Researcher: The target is a SpoOB alpha-helical domain-containing protein from Radiobacillus.

Target sequence: MKDEEKIVELLSFYRHDWLNDLQLLMGYASMGKMDKVRDKIEAAIEAAKMERRISNLNMSKTALWVISFNWYHSNFRLTFSVFKDYGNLSMFDESIHKQAVEFVQVLERCSDEMEMYEGTFLIQPFNEERTEVILSFQGKFSEEESLRSALDTPDLENVIVEKEEEEIMTCSMSWICDSK

Starting minibinder: SLYFTRREAIDFHEASQSAISGDEEGLRRVLKRLSPESFEKFIELAKENLDPDQVEFIKEEYEKVR

A model of the two together, with the target as the first chain:
């Protein structure tokens, strides 16, 4: 796909989402539910702040992947939070992006197409000098041993698999980055 | 204090999203997993990043599961 065609596709996804938000706001306003209107606007502003923060870390491949994730996945959903909006993580972009893609591919192979998997992508301070990037997904995995085996690979760093409830697992990985 | 473990960061994000969306059951599920110390860290985070009504909602739901 040519760069221009890809950009137009991404703009179409983004336009569709903000038009859906506007339609919801018009619906609440027409029903006189102004508290719901305010709540939705505040949520949209917060989401825009998080997009700006992830975009400002010089991690273009990773940022694009995170922001666009939900447009290209049906039963995997991703939200993200950036608790630190300074620094330069460009040295880690390629590695994090490659591993994040692989991590999700492994989880998809172990997943049930009829189940929903909820994920988070987080960037937070690790200590005064380092930043932690976390990717996590939670959902139903009926084959626990197969999941653990598939995630036990040198291609993925710092993987943790935790059991929450019957068949509900949280799978996460993290990267510790120098933020200079 | 200023720093969160990986588990805390994941839990705090999930709890924040549940509080924003008004998901009582999702919020209580996370809050049940938090130690009192982790809950105090979460409340500090929530006061900085969430609306006062959402912070009060979190406190109310925590009383139901503590």
């Amino acid at each position: 796909m040519k760069d221009e065609e890809k950009i137009v596709e991404l703009l179409s996804f983004y336009r569709h989402d903000w038009l859906n938000d506007l339609q919801l706001l018009m619906g609440y306003a027409s029903m006189g539910k102004m508290d719901k209107v305010r709540d939705k606007i505040e949520a949209a502003i917060e989401a825009a702040k998080m997009e700006r923060r992830i975009s400002n870390l010089n991690m273009s491949k990773t940022a694009l992947w995170v922001i666009s994730f939900n447009w290209y996945h049906s039963n995997f959903r991703l939200t993200f939070s950036v608790f630190k909006d300074y620094g330069n993580l460009s040295m880690f972009d390629e590695s994090i992006h490659k591993q994040a893609v692989e991590f999700v591919q492994v989880l998809e192979r172990c997943s049930d197409e009829m189940e929903m998997y909820e994920g988070t992508f987080l960037i937070q301070p690790f200590n005064e000098e380092r930043t932690e990037v976390i990717l996590s997904f939670q959902g139903k995995f009926s084959e626990e041993e197969s999941l653990r085996s598939a995630l036990d690979t040198p291609d993925l760093e710092n993987v943790i698999v935790e059991k929450e409830e019957e068949e509900i697992m949280t799978c996460s990985m993290s990267w510790i980055c120098d933020s200079k | 204090s200023l720093y969160f473990t990986r588990r805390e960061a994941i839990d705090f994000h999930e709890a924040s999203q549940s509080a924003i969306s008004g998901d009582e059951e999702g919020l209580r599920r996370v809050l049940k997993r938090l130690s009192p110390e982790s809950f105090e860290k979460f409340i500090e985070l929530a006061k900085e990043n969430l609306d006062p009504d959402q912070v009060e909602f979190i406190k109310e739901e925590y009383e139901k599961v503590r």

All structures and binding effects here are computed, not measured.

The first candidate carries Arg6His in helix 1 and Leu45Ile in helix 3. How does it fare?

Modeller: Predicted binding is reduced. Binder Arg6 lies against target Ile134, Ile160, Met173 and Ser174 and hydrogen-bonds to Asn158, Ser172 and Ser174. The shorter histidine keeps only Ile134. Ile45 also loses leucine's faint contact with target Phe83, so either mutation may contribute.

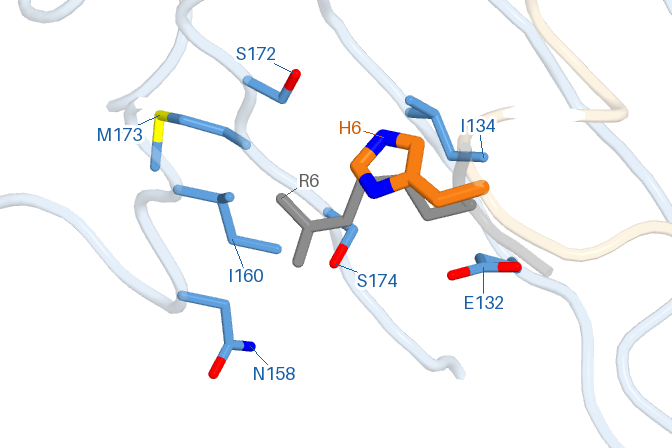
Arg6His near target Ile134, Ile160 and Ser172, with the old side chain gray, the new one orange and target residues blue. In every panel, a dashed line is a polar contact in that particular model; the text counts only contacts that most of the models share.

Researcher: What about Phe4Met, in the opening loop, with Arg7Glu in helix 1?

Modeller: The predicted effect is strongly negative, and no reliable binding mode emerges. In the incumbent, Phe4's backbone hydrogen-bonds to target Gln124, and Arg7 forms salt bridges with target Glu162 and Glu164. The effects of removing the ring and reversing the charge cannot be separated here.

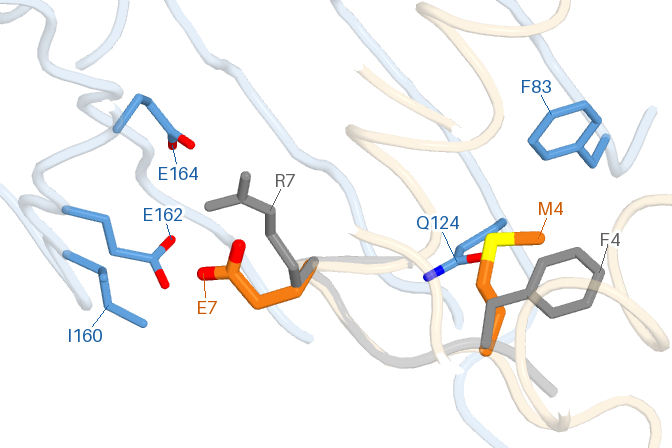
Phe4Met and Arg7Glu laid onto the earlier pose, near target Gln124, Glu162 and Glu164.

Researcher: And Ile10Gly, in helix 1?

Modeller: It is predicted to be highly deleterious, leaving the binder's placement uncertain. Ile10 rests on Ile134 and Ser136 in the target's strands. Glycine removes that packing and probably destabilizes the helix.

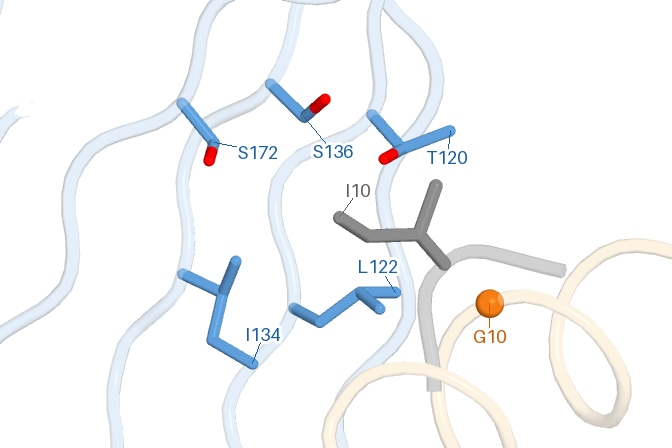
Ile10Gly beside target Leu122, Ile134 and Ser136.

Researcher: Next is Glu14Arg in helix 1, with Leu50Tyr in a loop.

Modeller: Predicted binding is improved, and this becomes the incumbent. Glu14 only grazes target Gln138, whereas the longer arginine hydrogen-bonds to it. Neither residue at binder position 50 makes a lasting contact here, so arginine is the likelier contributor, though it is not isolated.

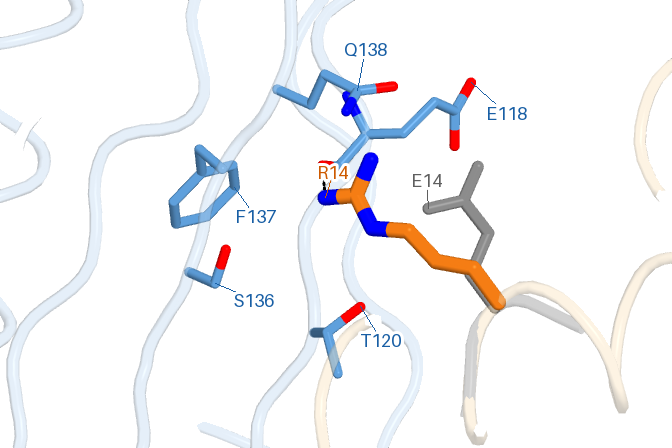
Glu14Arg near target Glu118 and Gln138.

Researcher: How about Tyr3Asp in the opening loop and Arg33Asn in helix 2?

Modeller: The pair is computed to be unfavorable. Tyr3's ring lies against target Pro125, Phe126 and Asn127, while Arg33 pairs with target Glu164. Neither shorter replacement holds a contact, and Phe4's backbone bond to target Gln124 also disappears.

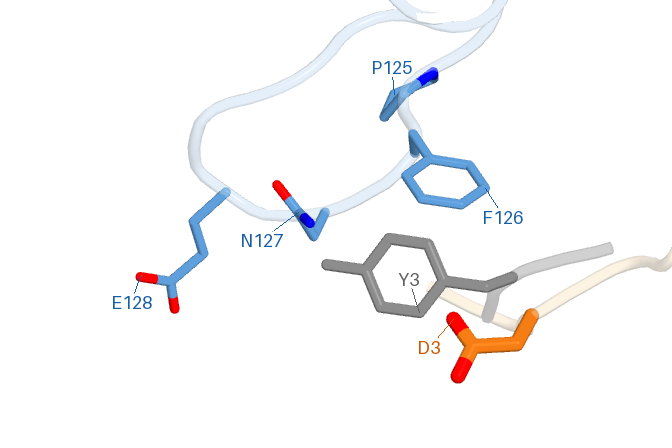
Tyr3Asp beside target Pro125, Phe126 and Asn127.

Researcher: What do Tyr3Thr and Arg6Gln do?

Modeller: They reduce predicted binding. Threonine merely brushes target Phe126, and glutamine retains only target Ile134 from arginine's network. Binder Phe4, Arg14 and Arg33 lose their polar contacts too, suggesting a wider loosening.

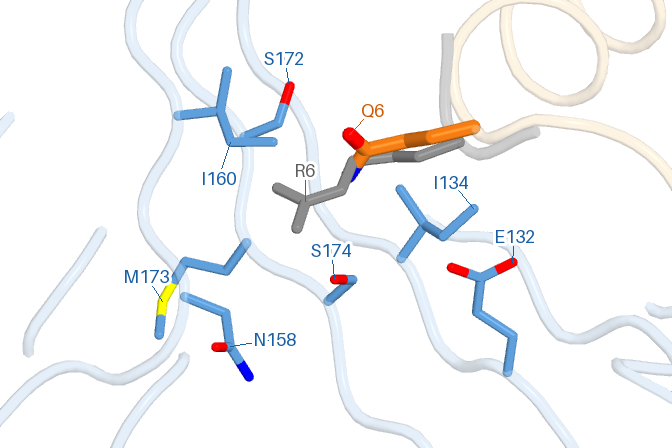
Arg6Gln near target Ile134, Ser172 and Ser174.

Researcher: Consider Ile10Gln with Gln17Tyr, both in helix 1.

Modeller: The predicted effect is sharply negative. Gln10 trades isoleucine's packing for contact with target Leu122 and hydrogen bonds to Thr120 and Ser136. Tyr17 settles against target Thr79, which glutamine only skims. However, binder Phe4 and Arg6 rearrange their contacts, and the new hydrogen bonds may not repay burying a polar group.

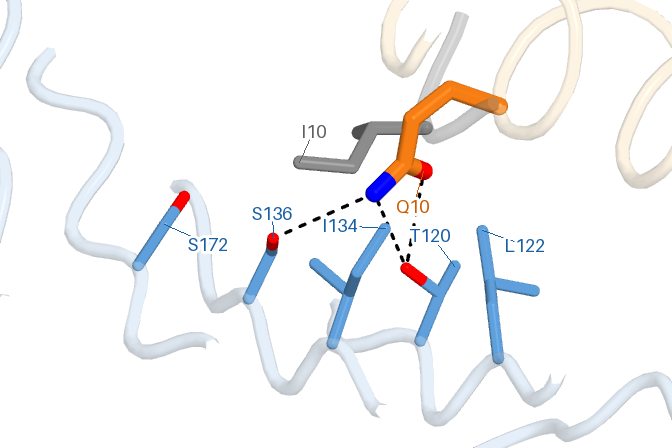
Ile10Gln among target Thr120, Leu122, Ile134 and Ser136.

Researcher: And Ile10Val with Arg14Glu?

Modeller: Predicted binding is greatly reduced, and the binder shifts. The smaller valine loses target Ile134 and Ser136, scarcely reaching Leu122. Glu14 gives up the bond to target Gln138 and may be repelled by nearby Glu118.

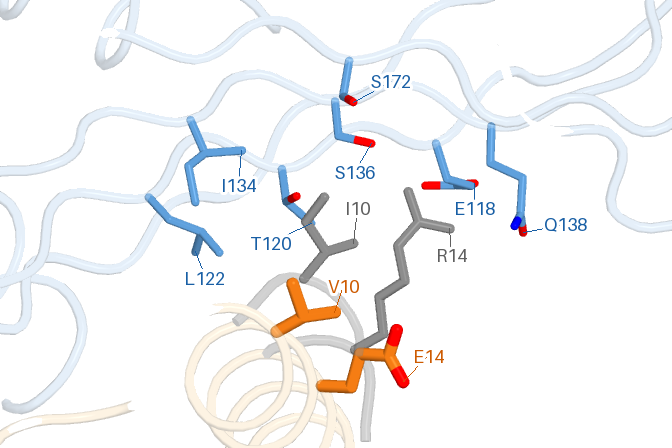
Ile10Val and Arg14Glu near target Leu122, Ile134 and Gln138.

Researcher: What if Arg14Glu comes with Ala9Val, in helix 1?

Modeller: That is computed to be very unfavorable, with no dependable pose. Ala9 lightly touches target Leu122, Gln124 and Ile134, so a branched valine might crowd them. Losing Arg14's hydrogen bond could also matter.

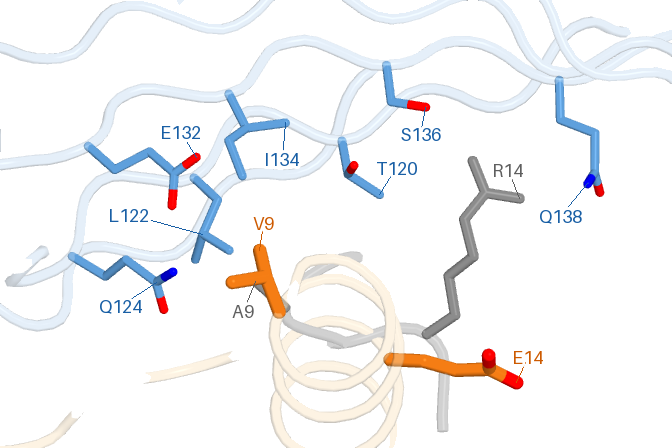
Ala9Val and Arg14Glu near target Leu122, Gln124 and Gln138.

Researcher: How does His13Gln, in helix 1, compare?

Modeller: It is predicted to be roughly neutral, and the incumbent stays. His13 hydrogen-bonds to target Thr79 and Ser81 and also lies against Phe80, Thr120 and Leu122. Glutamine keeps the Ser81 bond and the packing on Thr120 and Leu122, which apparently suffices.

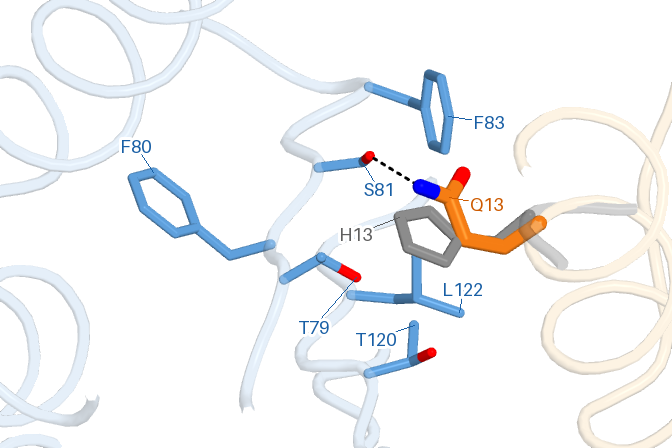
His13Gln beside target Thr79, Ser81, Thr120 and Leu122.

Researcher: What about Tyr3Lys with Arg6Lys?

Modeller: Predicted binding is much reduced. Lys3 makes only glancing contact with target Phe126. Lys6 keeps target Ile134 and Ser174 but loses the bonds to Asn158 and Ser172. Positive charge alone may not replace arginine's branched hydrogen-bonding tip, though the missing tyrosine ring confounds that reading.

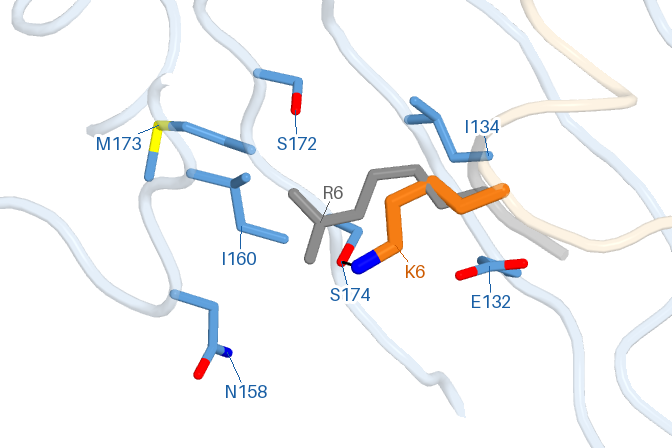
Arg6Lys near target Ile134, Asn158, Ser172 and Ser174.

Researcher: Now Arg7Glu with Arg29His, in helix 2.

Modeller: The predicted effect is positive, making this the incumbent. The contacts do not explain it. Glu7 replaces salt bridges with a like charge near target Glu162, binder Arg6 loses some contacts, and position 29 has no stable target partner either way. Phe4Met now looks more suspect in the earlier pairing, although the backgrounds differ.

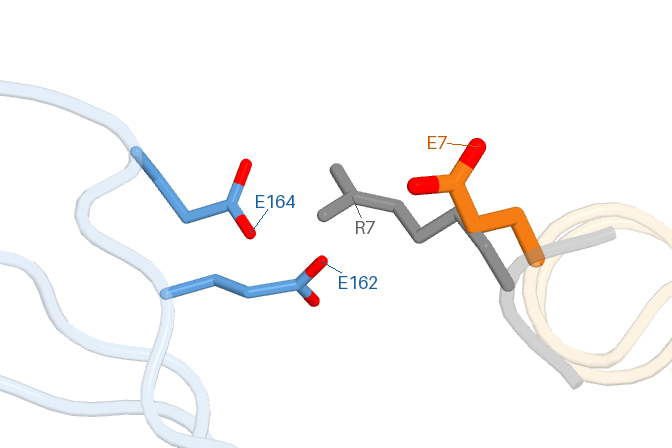
Arg7Glu near target Glu162 and Glu164.

Researcher: And Tyr50Lys?

Modeller: It is predicted to be deleterious. In this incumbent, Tyr50 leans on Glu46 in a target helix. Lysine keeps that contact and adds a salt bridge, but binder Asp51 comes near the like-charged target Glu42. That repulsion, or losing the ring, may outweigh the new pairing.

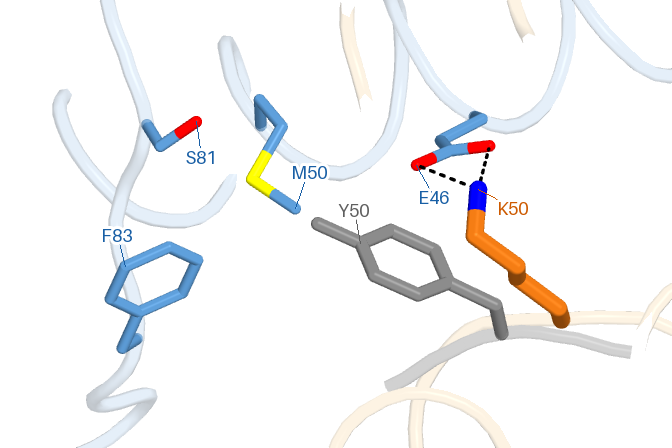
Tyr50Lys near target Glu46 and Met50.

Researcher: What does Leu45Phe do?

Modeller: Predicted binding is improved, so it is carried forward. Leucine already meets target Phe83, and an aromatic ring plausibly covers it better. Binder Phe4 joins in against Phe83, and Ile10 regains target Ile134. The gain comes despite Tyr50 leaving target Glu46 and Asp51 approaching target Glu42.

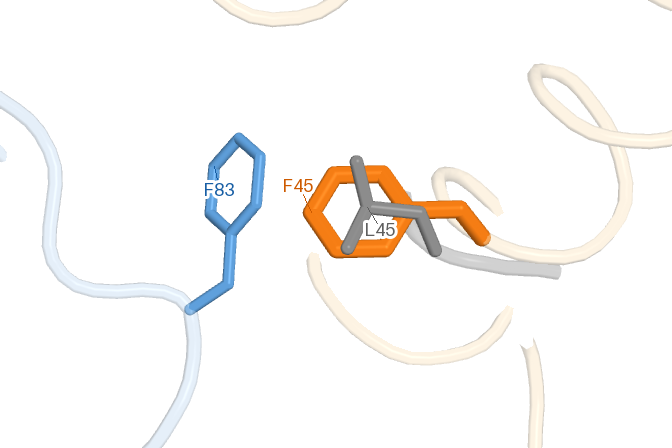
Leu45Phe beside target Phe83.

Researcher: How about Ala9Val with Ile20Ala, both in helix 1?

Modeller: They are computed to be strongly unfavorable, and no trustworthy pose remains. Ile20 lies against the target helix at Glu42, Ala43 and Glu46, which alanine is probably too short to cover. Val9 may again crowd the strands, but it never appears alone.

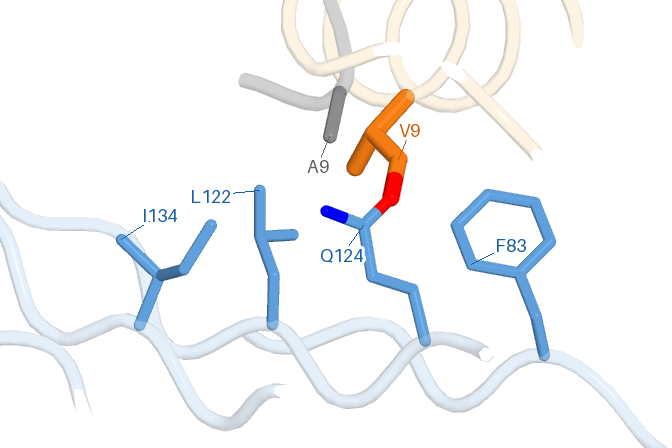
Ala9Val near target Phe83, Leu122, Gln124 and Ile134.

Researcher: And Ile10Val by itself?

Modeller: The predicted effect is negative. Ile10 now spans target Leu122 and Ile134, while valine, a carbon shorter, reaches only Leu122. This hydrophobic patch seems to need isoleucine's full length.

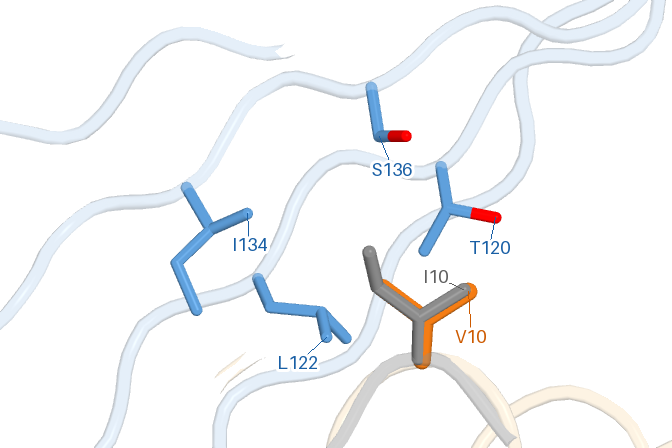
Ile10Val beside target Leu122 and Ile134.

Researcher: What about Arg6Ile with Phe45Met?

Modeller: Together they reduce predicted binding. Ile6 preserves contact with target Ile134 but cannot supply arginine's hydrogen bond to Ser172 or its current salt bridge with Glu162. Met45 still meets target Phe83, though binder Phe4 leaves it. Either mutation could be responsible.

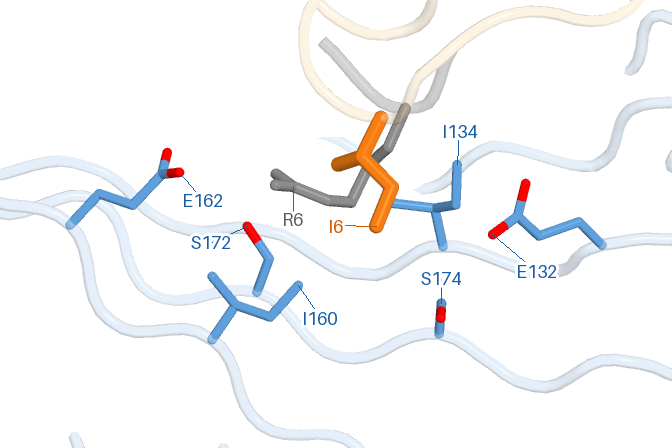
Arg6Ile near target Ile134, Glu162 and Ser172.

Researcher: And Gln17Lys?

Modeller: Predicted binding is essentially unchanged, so the incumbent stands. Gln17 skims target Thr79, Phe80 and Ser81. Lysine hydrogen-bonds to the Phe80 backbone, perhaps gaining little over bonding to water.

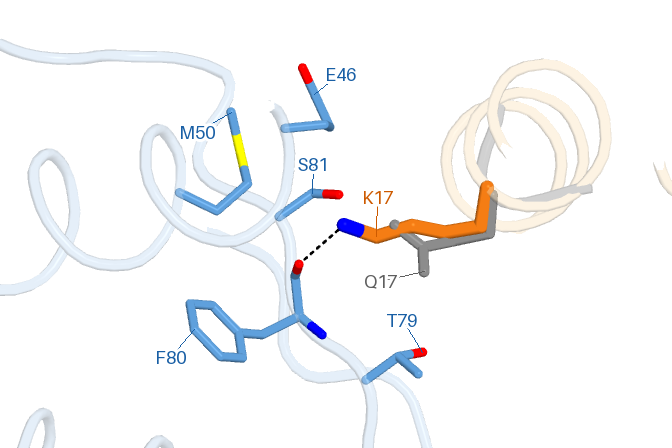
Gln17Lys near target Thr79, Phe80 and Ser81.

Researcher: Which design is best overall?

Modeller: The one carrying Arg7Glu, Glu14Arg, Arg29His, Leu45Phe and Leu50Tyr. Its predicted binding is greatly improved over the start, and its interface is modelled with confidence.

Final sequence: SLYFTREEAIDFHRASQSAISGDEEGLRHVLKRLSPESFEKFIEFAKENYDPDQVEFIKEEYEKVR

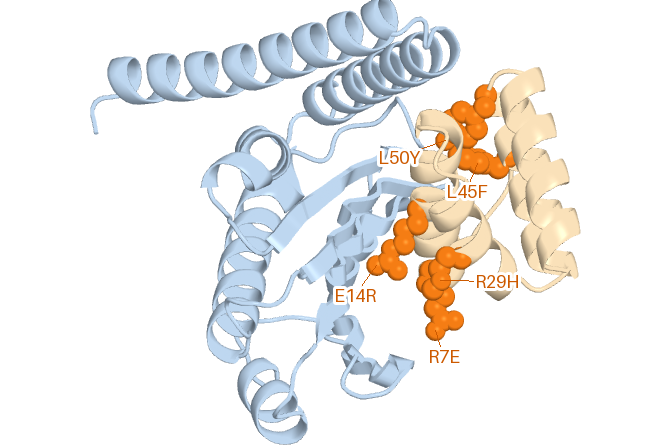
The final complex, with the target pale blue, the binder pale orange and the mutated side chains as orange spheres.

Researcher: What does this target want from a binder?

Modeller: The predictions favor helix 1 lying across the target's strands, with isoleucine at position 10 covering target Leu122 and Ile134. They also favor phenylalanine at 45 against target Phe83. Histidine or glutamine serves at 13, bonding to target Ser81, and glutamine or lysine at 17.

Evidence from paired mutations is less certain. It supports arginine at 6, combining packing on target Ile134 with bonds to Ser172 and Glu162, and aromatic rings at 3 and 4, against target Pro125 to Asn127 and Phe83 respectively. It also supports a small residue at 9, isoleucine at 20 against the target helix, arginine at 33 facing target Glu164, and arginine over glutamate at 14.

The predictions disfavor shrinking position 10, lysine in place of Tyr50, and probably replacing Arg6 or enlarging Ala9. An added salt bridge or hydrogen bond does not reliably improve predicted binding, so preserving close hydrophobic packing looks the safer guide.